Researcher: Our target, a plasmid stabilisation system protein from Flavobacteriales, presents oily side chains among charged ones. An antibody Fv has to shield the former from water without burying the latter unpaired.

The target sequence is: MEVRWTEEAAKKLEDNLDFWIEKNKSNEYSLKIIQQVELVEKAISENPYFLANYIKSLNLYKRNFFNGKFSLLYEVIEEQGLIYIKLFRSNREKPID

The starting Fv is: VH: QVQLQESGPGLVKPSETLSLTCTVSGFSESYVLVHWVRQAPGKGLEWLGVISSRGKAGYNTPFTSRLTISVDTSKNQFSLKLSSVTAADTAVYYCARSYFFVLDHWGQGTLVTVSS VL: EIVLTQSPDFQSVTPKEKVTITCRASQSVGGSVHWYQQKPDQSPKLLIKHTNTLLSGIPSRFSGSGSGTDFTLTINSLEAEDAATYYCQQHIRNLWTFGQGTKLEIK

Predicted complex (target, then binder):
């Protein structure tokens, strides 16, 4: 199936990459995140239901990746062969204080 | 098989409005980001702006007063209008699609000459 | 505002030699640098994404590296078909920036 990203999801990914570059003063971790995103995107495109939790209230699937550090939330449109990534989030966004 | 094709007049008079269209195929009905990039003869690439298929546009700072980018979703057509042109606006104009912060598909480009 | 400065602007190179092109950002940028090849009278072509990832169909003699403000494109054994202008590009927020270009000619 074809995977596409909403503008909002792509922006969330970009913001996360920028955060880590500023924090670490290096792009090494952000490059790893990009590589992991490409791997999970490919896995979702091959089988969008595998290792995913369906969230009924949102009508979205949630897939964790990169050892549980991040998630994609996506809509599956079977009739069009399309998967829309609606949200990228960091699961480590718990409050520090 | 994503394809982009620029079209429009090759000659525009000074002070008039340059108007171009980009027709996009191969990803209809998706949320699409289309960019305009130009290249003056013998010069480098200059990013002009971007628009989503929902009509939200962003412009490079020098062009904010003269440039309008728009979309007709019924035709998968993206338009560029650049007002008050001068000889400095003579360039090849490209449309391109972005994916993960890169421009991975480019049109063939169309030369626009600004001359009397 | 981010300025990408490439070096050199122009280089004439003998086939089979190694070529290194640099791209320096005026300030530390998010993510990555991307590289495009443009042959005479052709559209730009994406060559390397995210600093070091070659696109499908790109010869393995091309490689990319770098971090922070300094990035490089390397052509390990130059071939005549590699005569082109090379551009680096970055994206921050809603602004897309290209370097000024590096023209390679083959002797």
């Amino acid at each position: 199936m074809e995977v596409r990203w909403t503008e909002e999801a792509a922006k969330k990914l970009e913001d996360n990459l920028d955060f880590w570059i500023e924090k670490n003063k290096s792009n090494e971790y952000s490059l790893k995140i990009i590589q992991q995103v490409e791997l999970v995107e490919k896995a979702i495109s091959e089988n969008p239901y595998f290792l995913a939790n369906y969230i009924k209230s949102l009508n979205l699937y949630k897939r964790n990746f990169f050892n549980g550090k991040f998630s994609l939330l996506y809509e599956v449109i079977e009739e069009q062969g399309l998967i829309y990534i609606k949200l990228f989030r960091s699961n480590r966004e718990k409050p520090i204080d | 098989q994503v394809q982009l094709q620029e079209s429009g007049p090759g000659l525009v008079k000074p002070s008039e409005t340059l108007s171009l269209t980009c027709t996009v195929s191969g990803f209809s009905e998706s949320y699409v980001l289309v960019h305009w990039v130009r290249q003056a003869p013998g010069k480098g690439l200059e990013w002009l702006g971007v628009i989503s298929s929902r009509g939200k546009a962003g412009y490079n700072t020098p062009f904010t007063s003269r440039l309008t980018i728009s979309v007709d979703t019924s035709k998968n057509q993206f338009s560029l209008k650049l007002s008050s042109v001068t000889a400095a606006d003579t360039a090849v104009y490209y449309c391109a699609r972005s994916y993960f912060f890169v421009l991975d598909h480019w049109g063939q480009g169309t030369l626009v000459t600004v001359s009397s | 505002e981010i300025v990408l400065t490439q070096s050199p602007d122009f280089q004439s190179v003998t086939p089979k030699e190694k070529v290194t092109i640099t791209c320096r950002a005026s300030q530390s940028v998010g993510g990555s640098v991307h590289w495009y090849q443009q042959k005479p009278d052709q559209s730009p072509k994406l060559l390397i994404k995210h600093t070091n990832t070659l696109l499908s169909g790109i010869p393995s003699r091309f490689s990319g590296s770098g971090s922070g403000t300094d990035f490089t494109l390397t052509i390990n054994s130059l071939e005549a078909e590699d005569a082109a202008t090379y551009y680096c590009q970055q994206h921050i927020r809603n602004l897309w920036t290209f370097g000024q270009g590096t023209k390679l000619e083959i002797k």

Modeller: Every structure here, and every gain or loss in binding, is computed rather than measured. Numbering runs sequentially along each chain, following no antibody scheme, and binder residues are marked VH or VL.

Researcher: The first trial changes VL from G to A at position 30 and S to D at position 32. Is binding stronger or weaker?

Modeller: Weaker, by prediction. The edits add a methyl group and a negative charge to CDR-L1. Neither design can be placed reliably on the target, so contacts cannot explain the result. The starting design remains the baseline.

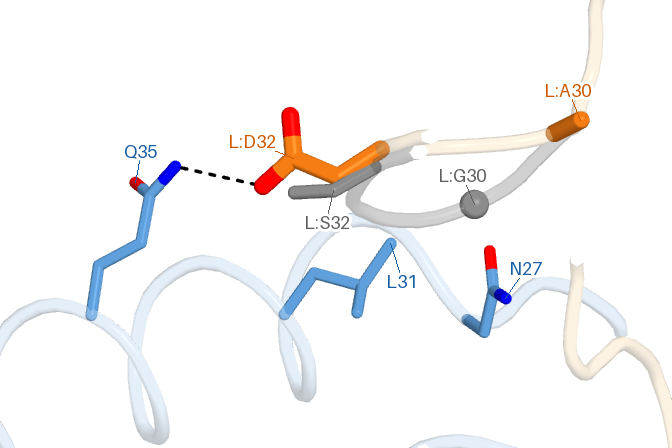
VL G to A at position 30 and S to D at position 32 near target N27, L31 and Q35, with the old binder overlaid on the new pose, old side chains gray, new ones orange and target residues blue. Throughout, dashed lines are the polar contacts of just the one model drawn; some don't hold up in repeat predictions, and the text doesn't count them.

Researcher: Does V to Q at VH position 32, with R to N at VL position 93, strengthen the hold?

Modeller: No, predicted binding weakens. Amides replace a hydrophobic group in CDR-H1 and a positive charge in CDR-L3. Placement is still uncertain, and both edits are dropped.

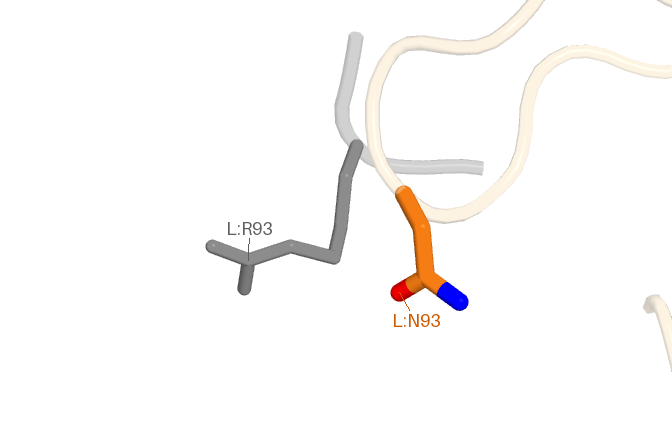
VL R to N at position 93, with the old binder overlaid on the new pose and no target residue near enough to draw.

Researcher: What is the net effect of Y to K at VH position 99, again with R to N at VL position 93?

Modeller: A computed loss. CDR-H3 trades an aromatic ring for a flexible cation, but there are no dependable contacts to compare. The baseline stays.

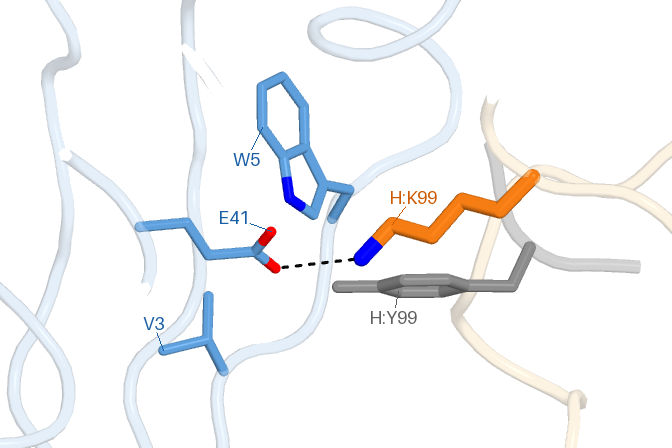
VH Y to K at position 99, with target V3, W5 and E41.

Researcher: Stronger or weaker with L to V at VH position 33 and R to D at VL position 93?

Modeller: Weaker, as modelled, so neither is kept. A CDR-H1 side chain shortens and a CDR-L3 charge reverses, with the complex still unresolved. Every variant removing VL R93 has lost, though always with another edit present.

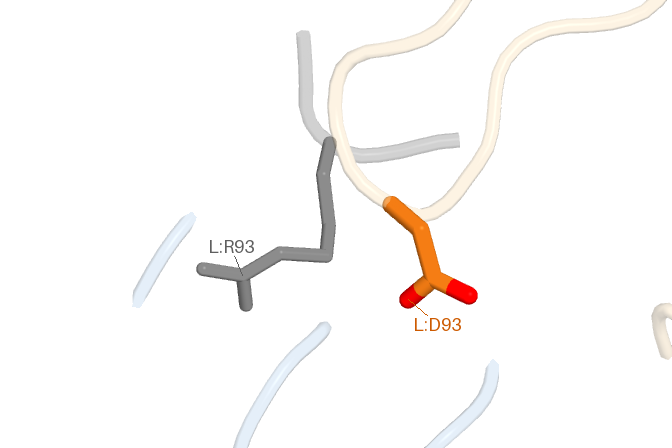
VL R to D at position 93, with the old binder overlaid on the new pose and no target residue within drawing range.

Researcher: Do E to P at position 29 and Y to N at position 31, both in VH, tighten binding?

Modeller: No, it is expected to weaken. Proline restricts the CDR-H1 backbone and asparagine gives up aromatic surface, but without a credible arrangement the cause is open. Both are discarded.

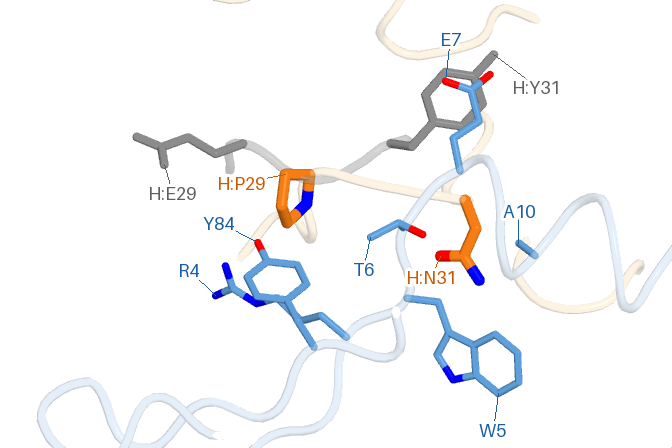
VH E to P at position 29 and Y to N at position 31 near target R4, W5, T6 and E7, with the old binder overlaid on the new pose.

Researcher: What comes of G to I at position 31 and T to Q at position 53, both in VL?

Modeller: A net loss in predicted binding. CDR-L1 gains hydrophobic bulk and CDR-L2 a longer polar side chain. Where either meets the target is unclear, and we keep the starting design.

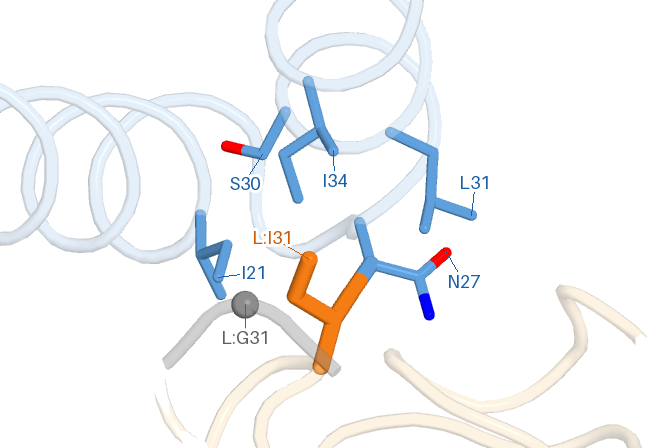
VL G to I at position 31, with target I21, N27, S30, L31 and I34.

Researcher: Which word fits K to R at VH position 56 with T to M at VL position 53: stronger or weaker?

Modeller: Stronger, by prediction, and the Fv now takes a defined position. VL M53 rests against target I34 and Q35, while VH R56, in CDR-H2, has no consistent partner. Methionine's flexible, nonpolar chain plausibly suits that helix surface, although the edits are not tested separately. Both enter the baseline.

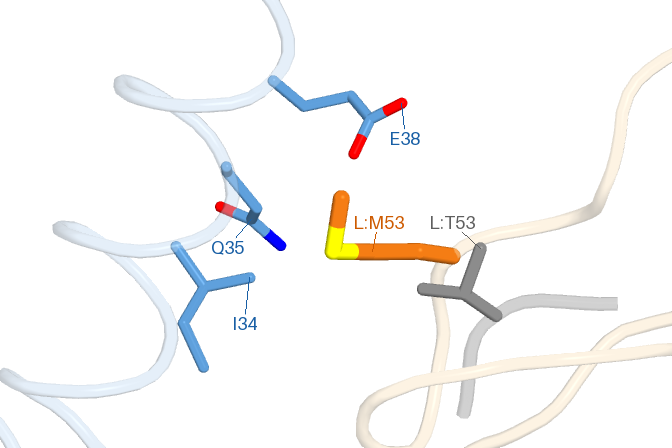
VL T to M at position 53, with target I34, Q35 and E38.

Researcher: Does S to T at VH position 30, with G to P at VL position 31, improve on that?

Modeller: No, modelled binding weakens. In the baseline, VH S30 lies against target R4 and Y84, and VL G31 has a backbone hydrogen bond with target N27. The variant loses its defined placement. Proline may distort the loop, or threonine's branch may fit poorly. Neither is kept.

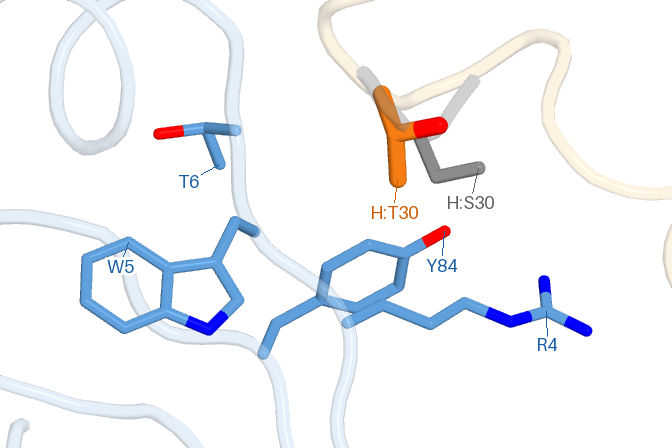
VH S to T at position 30, with target R4, W5, T6 and Y84.

Researcher: What is the net effect of F to H at VH position 100 and G to N at VL position 30?

Modeller: A predicted loss, leaving the baseline unchanged. VH F100 nestles against target W5, A10, L13 and E14, and VL G30 hydrogen-bonds to target N27, backbone to backbone. The variant cannot be placed with confidence, so it is unclear which contact suffers.

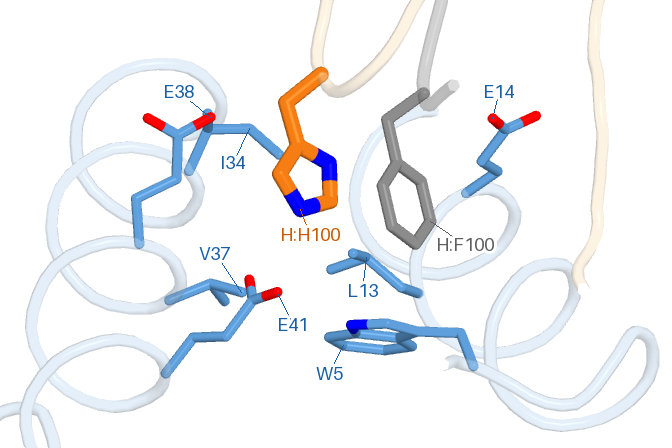
VH F to H at position 100, with target W5, L13, E14, I34 and E41.

Researcher: Stronger or weaker for F to V at VH position 100 with T to L at VL position 51?

Modeller: Far weaker, as computed, with no settled arrangement. Valine probably cannot span the surface that VH F100 covers around target W5. VL T51 only grazes target N27, but leucine's extra bulk could also matter. Both are dropped.

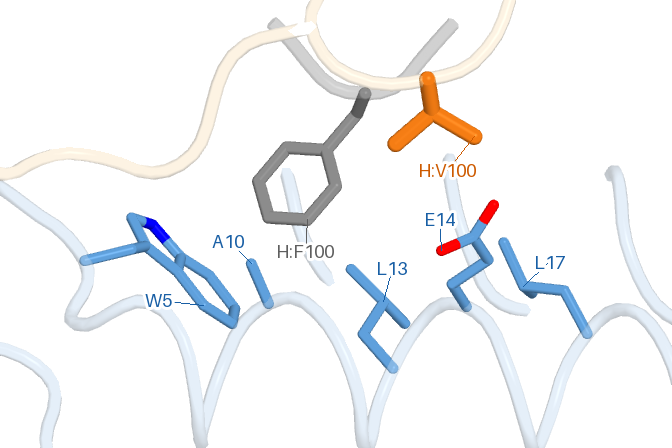
VH F to V at position 100, with target W5, A10, L13, E14 and L17.

Researcher: Does combining V to Q at position 32 and F to H at position 100, both in VH, strengthen the hold?

Modeller: Yes, predicted binding improves greatly, and both join the baseline. Where phenylalanine offered only packing, VH H100 hydrogen-bonds to target W5 and E41 while lying against W5 and I34. VH position 32 has no lasting target contact before or after.

The Fv also shifts. VH Y99 now meets target E41, VL K49 meets target E38, and VL H50 gains a backbone hydrogen bond with target Q35. The hydrogen bonds from VH Y31 to target E14 and VL G30 to target N27 disappear. A polar ring seems suited to this border between oily and acidic residues. Yet each edit lost earlier with another partner, so the benefit appears to depend on context.

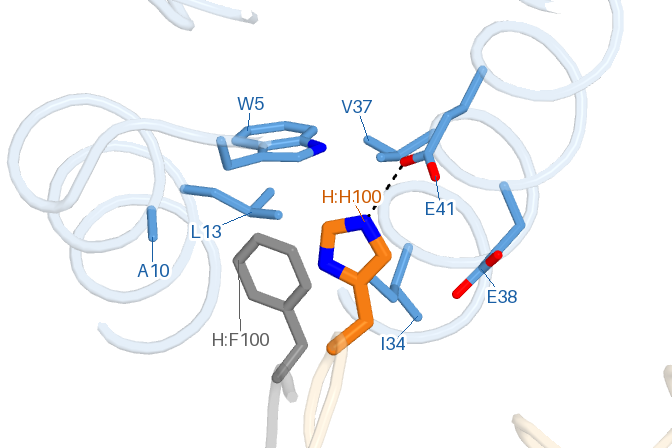
VH F to H at position 100, with target W5, A10, I34, E38 and E41.

Researcher: What is the overall result of S to D at VH position 30 and H to Y at VL position 91?

Modeller: A large computed loss, so neither stays. VH S30 only brushes target R4, W5 and Y84, as VL H91 does target E14, yet the variant has no reliable placement. Those light contacts explain little, though tyrosine might crowd the interface or aspartate be costly to strip of water.

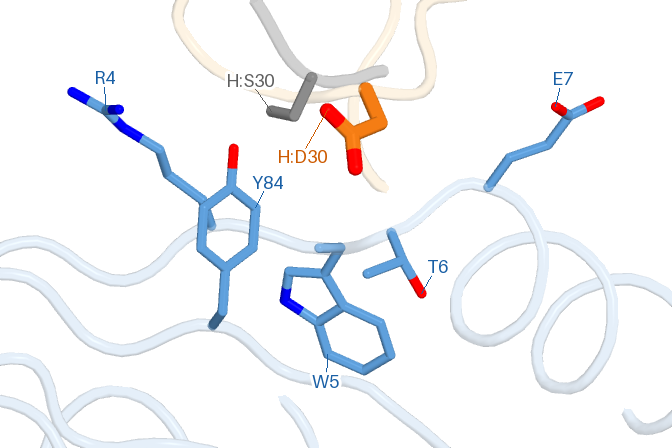
VH S to D at position 30, with target R4, W5, T6, E7 and Y84.

Researcher: Is binding stronger or weaker with R to K at VH position 56 and M to Q at VL position 53?

Modeller: Much weaker, by prediction, and the placement becomes uncertain. In the current baseline, VH R56 forms a salt bridge with target E7, and VL M53 lies along target Q35, E38 and L39. Lysine keeps the charge but lacks arginine's broad hydrogen-bonding head, while glutamine is similar in length to methionine but polar. Either could be responsible, and the baseline stands.

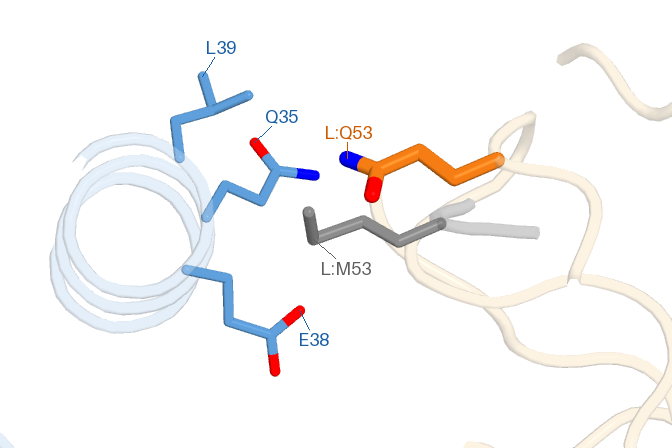
VL M to Q at position 53, with target Q35, E38 and L39.

Researcher: Do R to G at position 54 and Y to R at position 99, both in VH, help binding?

Modeller: No, modelled binding falls sharply, with no clear docking, so both are rejected. VH R54 lies against target E7 and forms a salt bridge with it, which glycine cannot do. VH Y99 both presses against and hydrogen-bonds to target W5 and E41. Arginine might pair with that glutamate, but probably cannot reproduce the ring's fit, consistent with the earlier lysine variant.

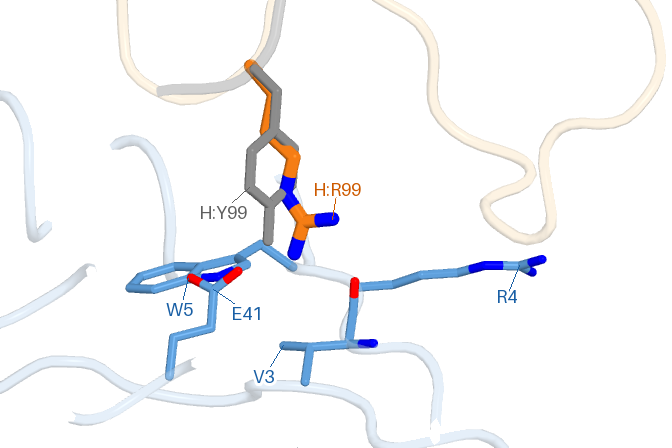
VH Y to R at position 99 near target V3, R4, W5 and E41, with the variant overlaid on the earlier design's pose.

Researcher: What is the net effect of S to K at position 30 and F to W at position 101, both in VH?

Modeller: A large predicted loss, and the baseline holds. VH F101 fits against target E14 and L17, where tryptophan may be too big. Lysine at VH position 30 could also be repelled by target R4. The variant's geometry is too uncertain to distinguish these ideas.

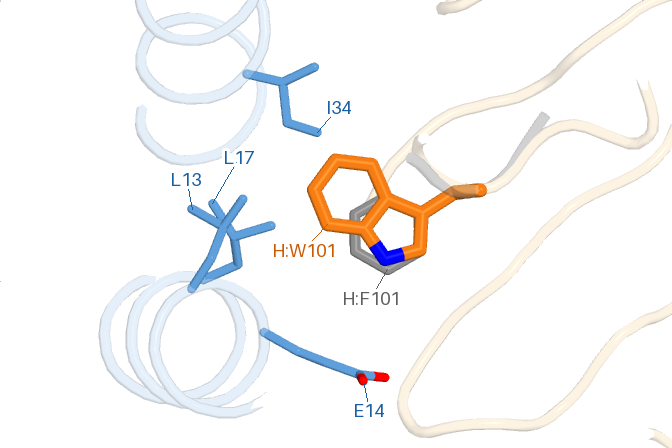
VH F to W at position 101, with target L13, E14, L17 and I34.

Researcher: Stronger or weaker with S to Y at VH position 30 and G to I at VL position 31?

Modeller: Stronger, as computed, and both are kept. Where serine made only glancing contact, VH Y30 lies against target L82 and Y84 and hydrogen-bonds to Q80. VL G31 just skimmed target N27, whereas VL I31 meets target L17 and S30. Elsewhere, VH R54 loses its packing against target E7, and VH R97 comes near target R4, a like charge. The added coverage presumably outweighs those costs, though neither edit can be credited alone. The same isolatose edit lost on the starting design with a different partner.

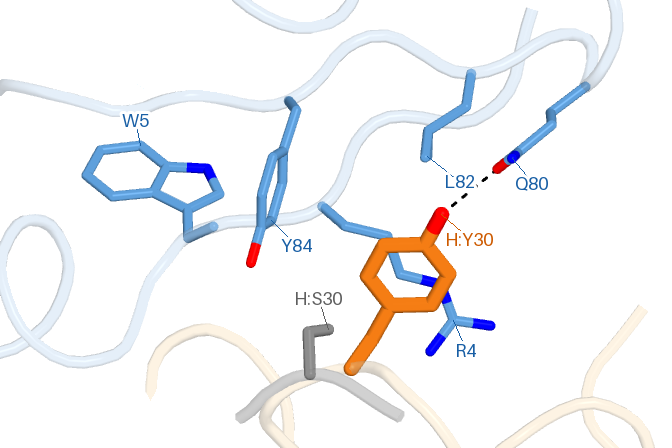
VH S to Y at position 30, with target R4, W5, Q80, L82 and Y84.

Researcher: Which design is best overall?

Modeller: That one, with far better predicted binding than the start and a confidently modelled interface. It carries VH Y30, Q32, R56 and H100, plus VL I31 and M53.

Its sequence is: VH: QVQLQESGPGLVKPSETLSLTCTVSGFSEYYQLVHWVRQAPGKGLEWLGVISSRGRAGYNTPFTSRLTISVDTSKNQFSLKLSSVTAADTAVYYCARSYHFVLDHWGQGTLVTVSS VL: EIVLTQSPDFQSVTPKEKVTITCRASQSVGISVHWYQQKPDQSPKLLIKHTNMLLSGIPSRFSGSGSGTDFTLTINSLEAEDAATYYCQQHIRNLWTFGQGTKLEIK

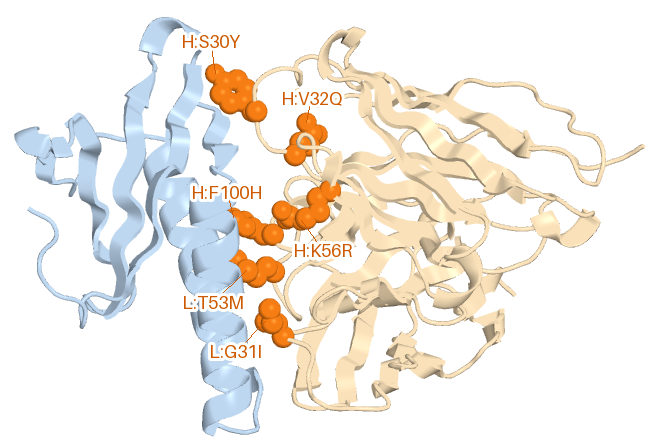
The whole final complex, with the target pale blue, the binder pale orange and side chains that differ from the start as orange spheres.

Researcher: What does this target want from a binder?

Modeller: The predictions favor a core of CDR-H3 rings: polar VH Y99 and H100 to cover target W5 and hydrogen-bond to E41, and nonpolar VH F101 against target E14, L17 and I34. Around it, they favor a hydrogen-bonding aromatic at VH position 30 for target Q80, L82 and Y84, and arginine at VH position 56 for target E7. Hydrophobic VL I31 and M53 cover helix surface near target L17 and L39, while VL K49, H50 and N52 supply charged or polar partners for target E38 and Q35.

They disfavor variants with a cation at VH position 99, valine at 100, tryptophan at 101 or a charge at 30, and those with proline at VL position 31 or glutamine at 53. All edits came in pairs, so these preferences are inferences about each residue in its context.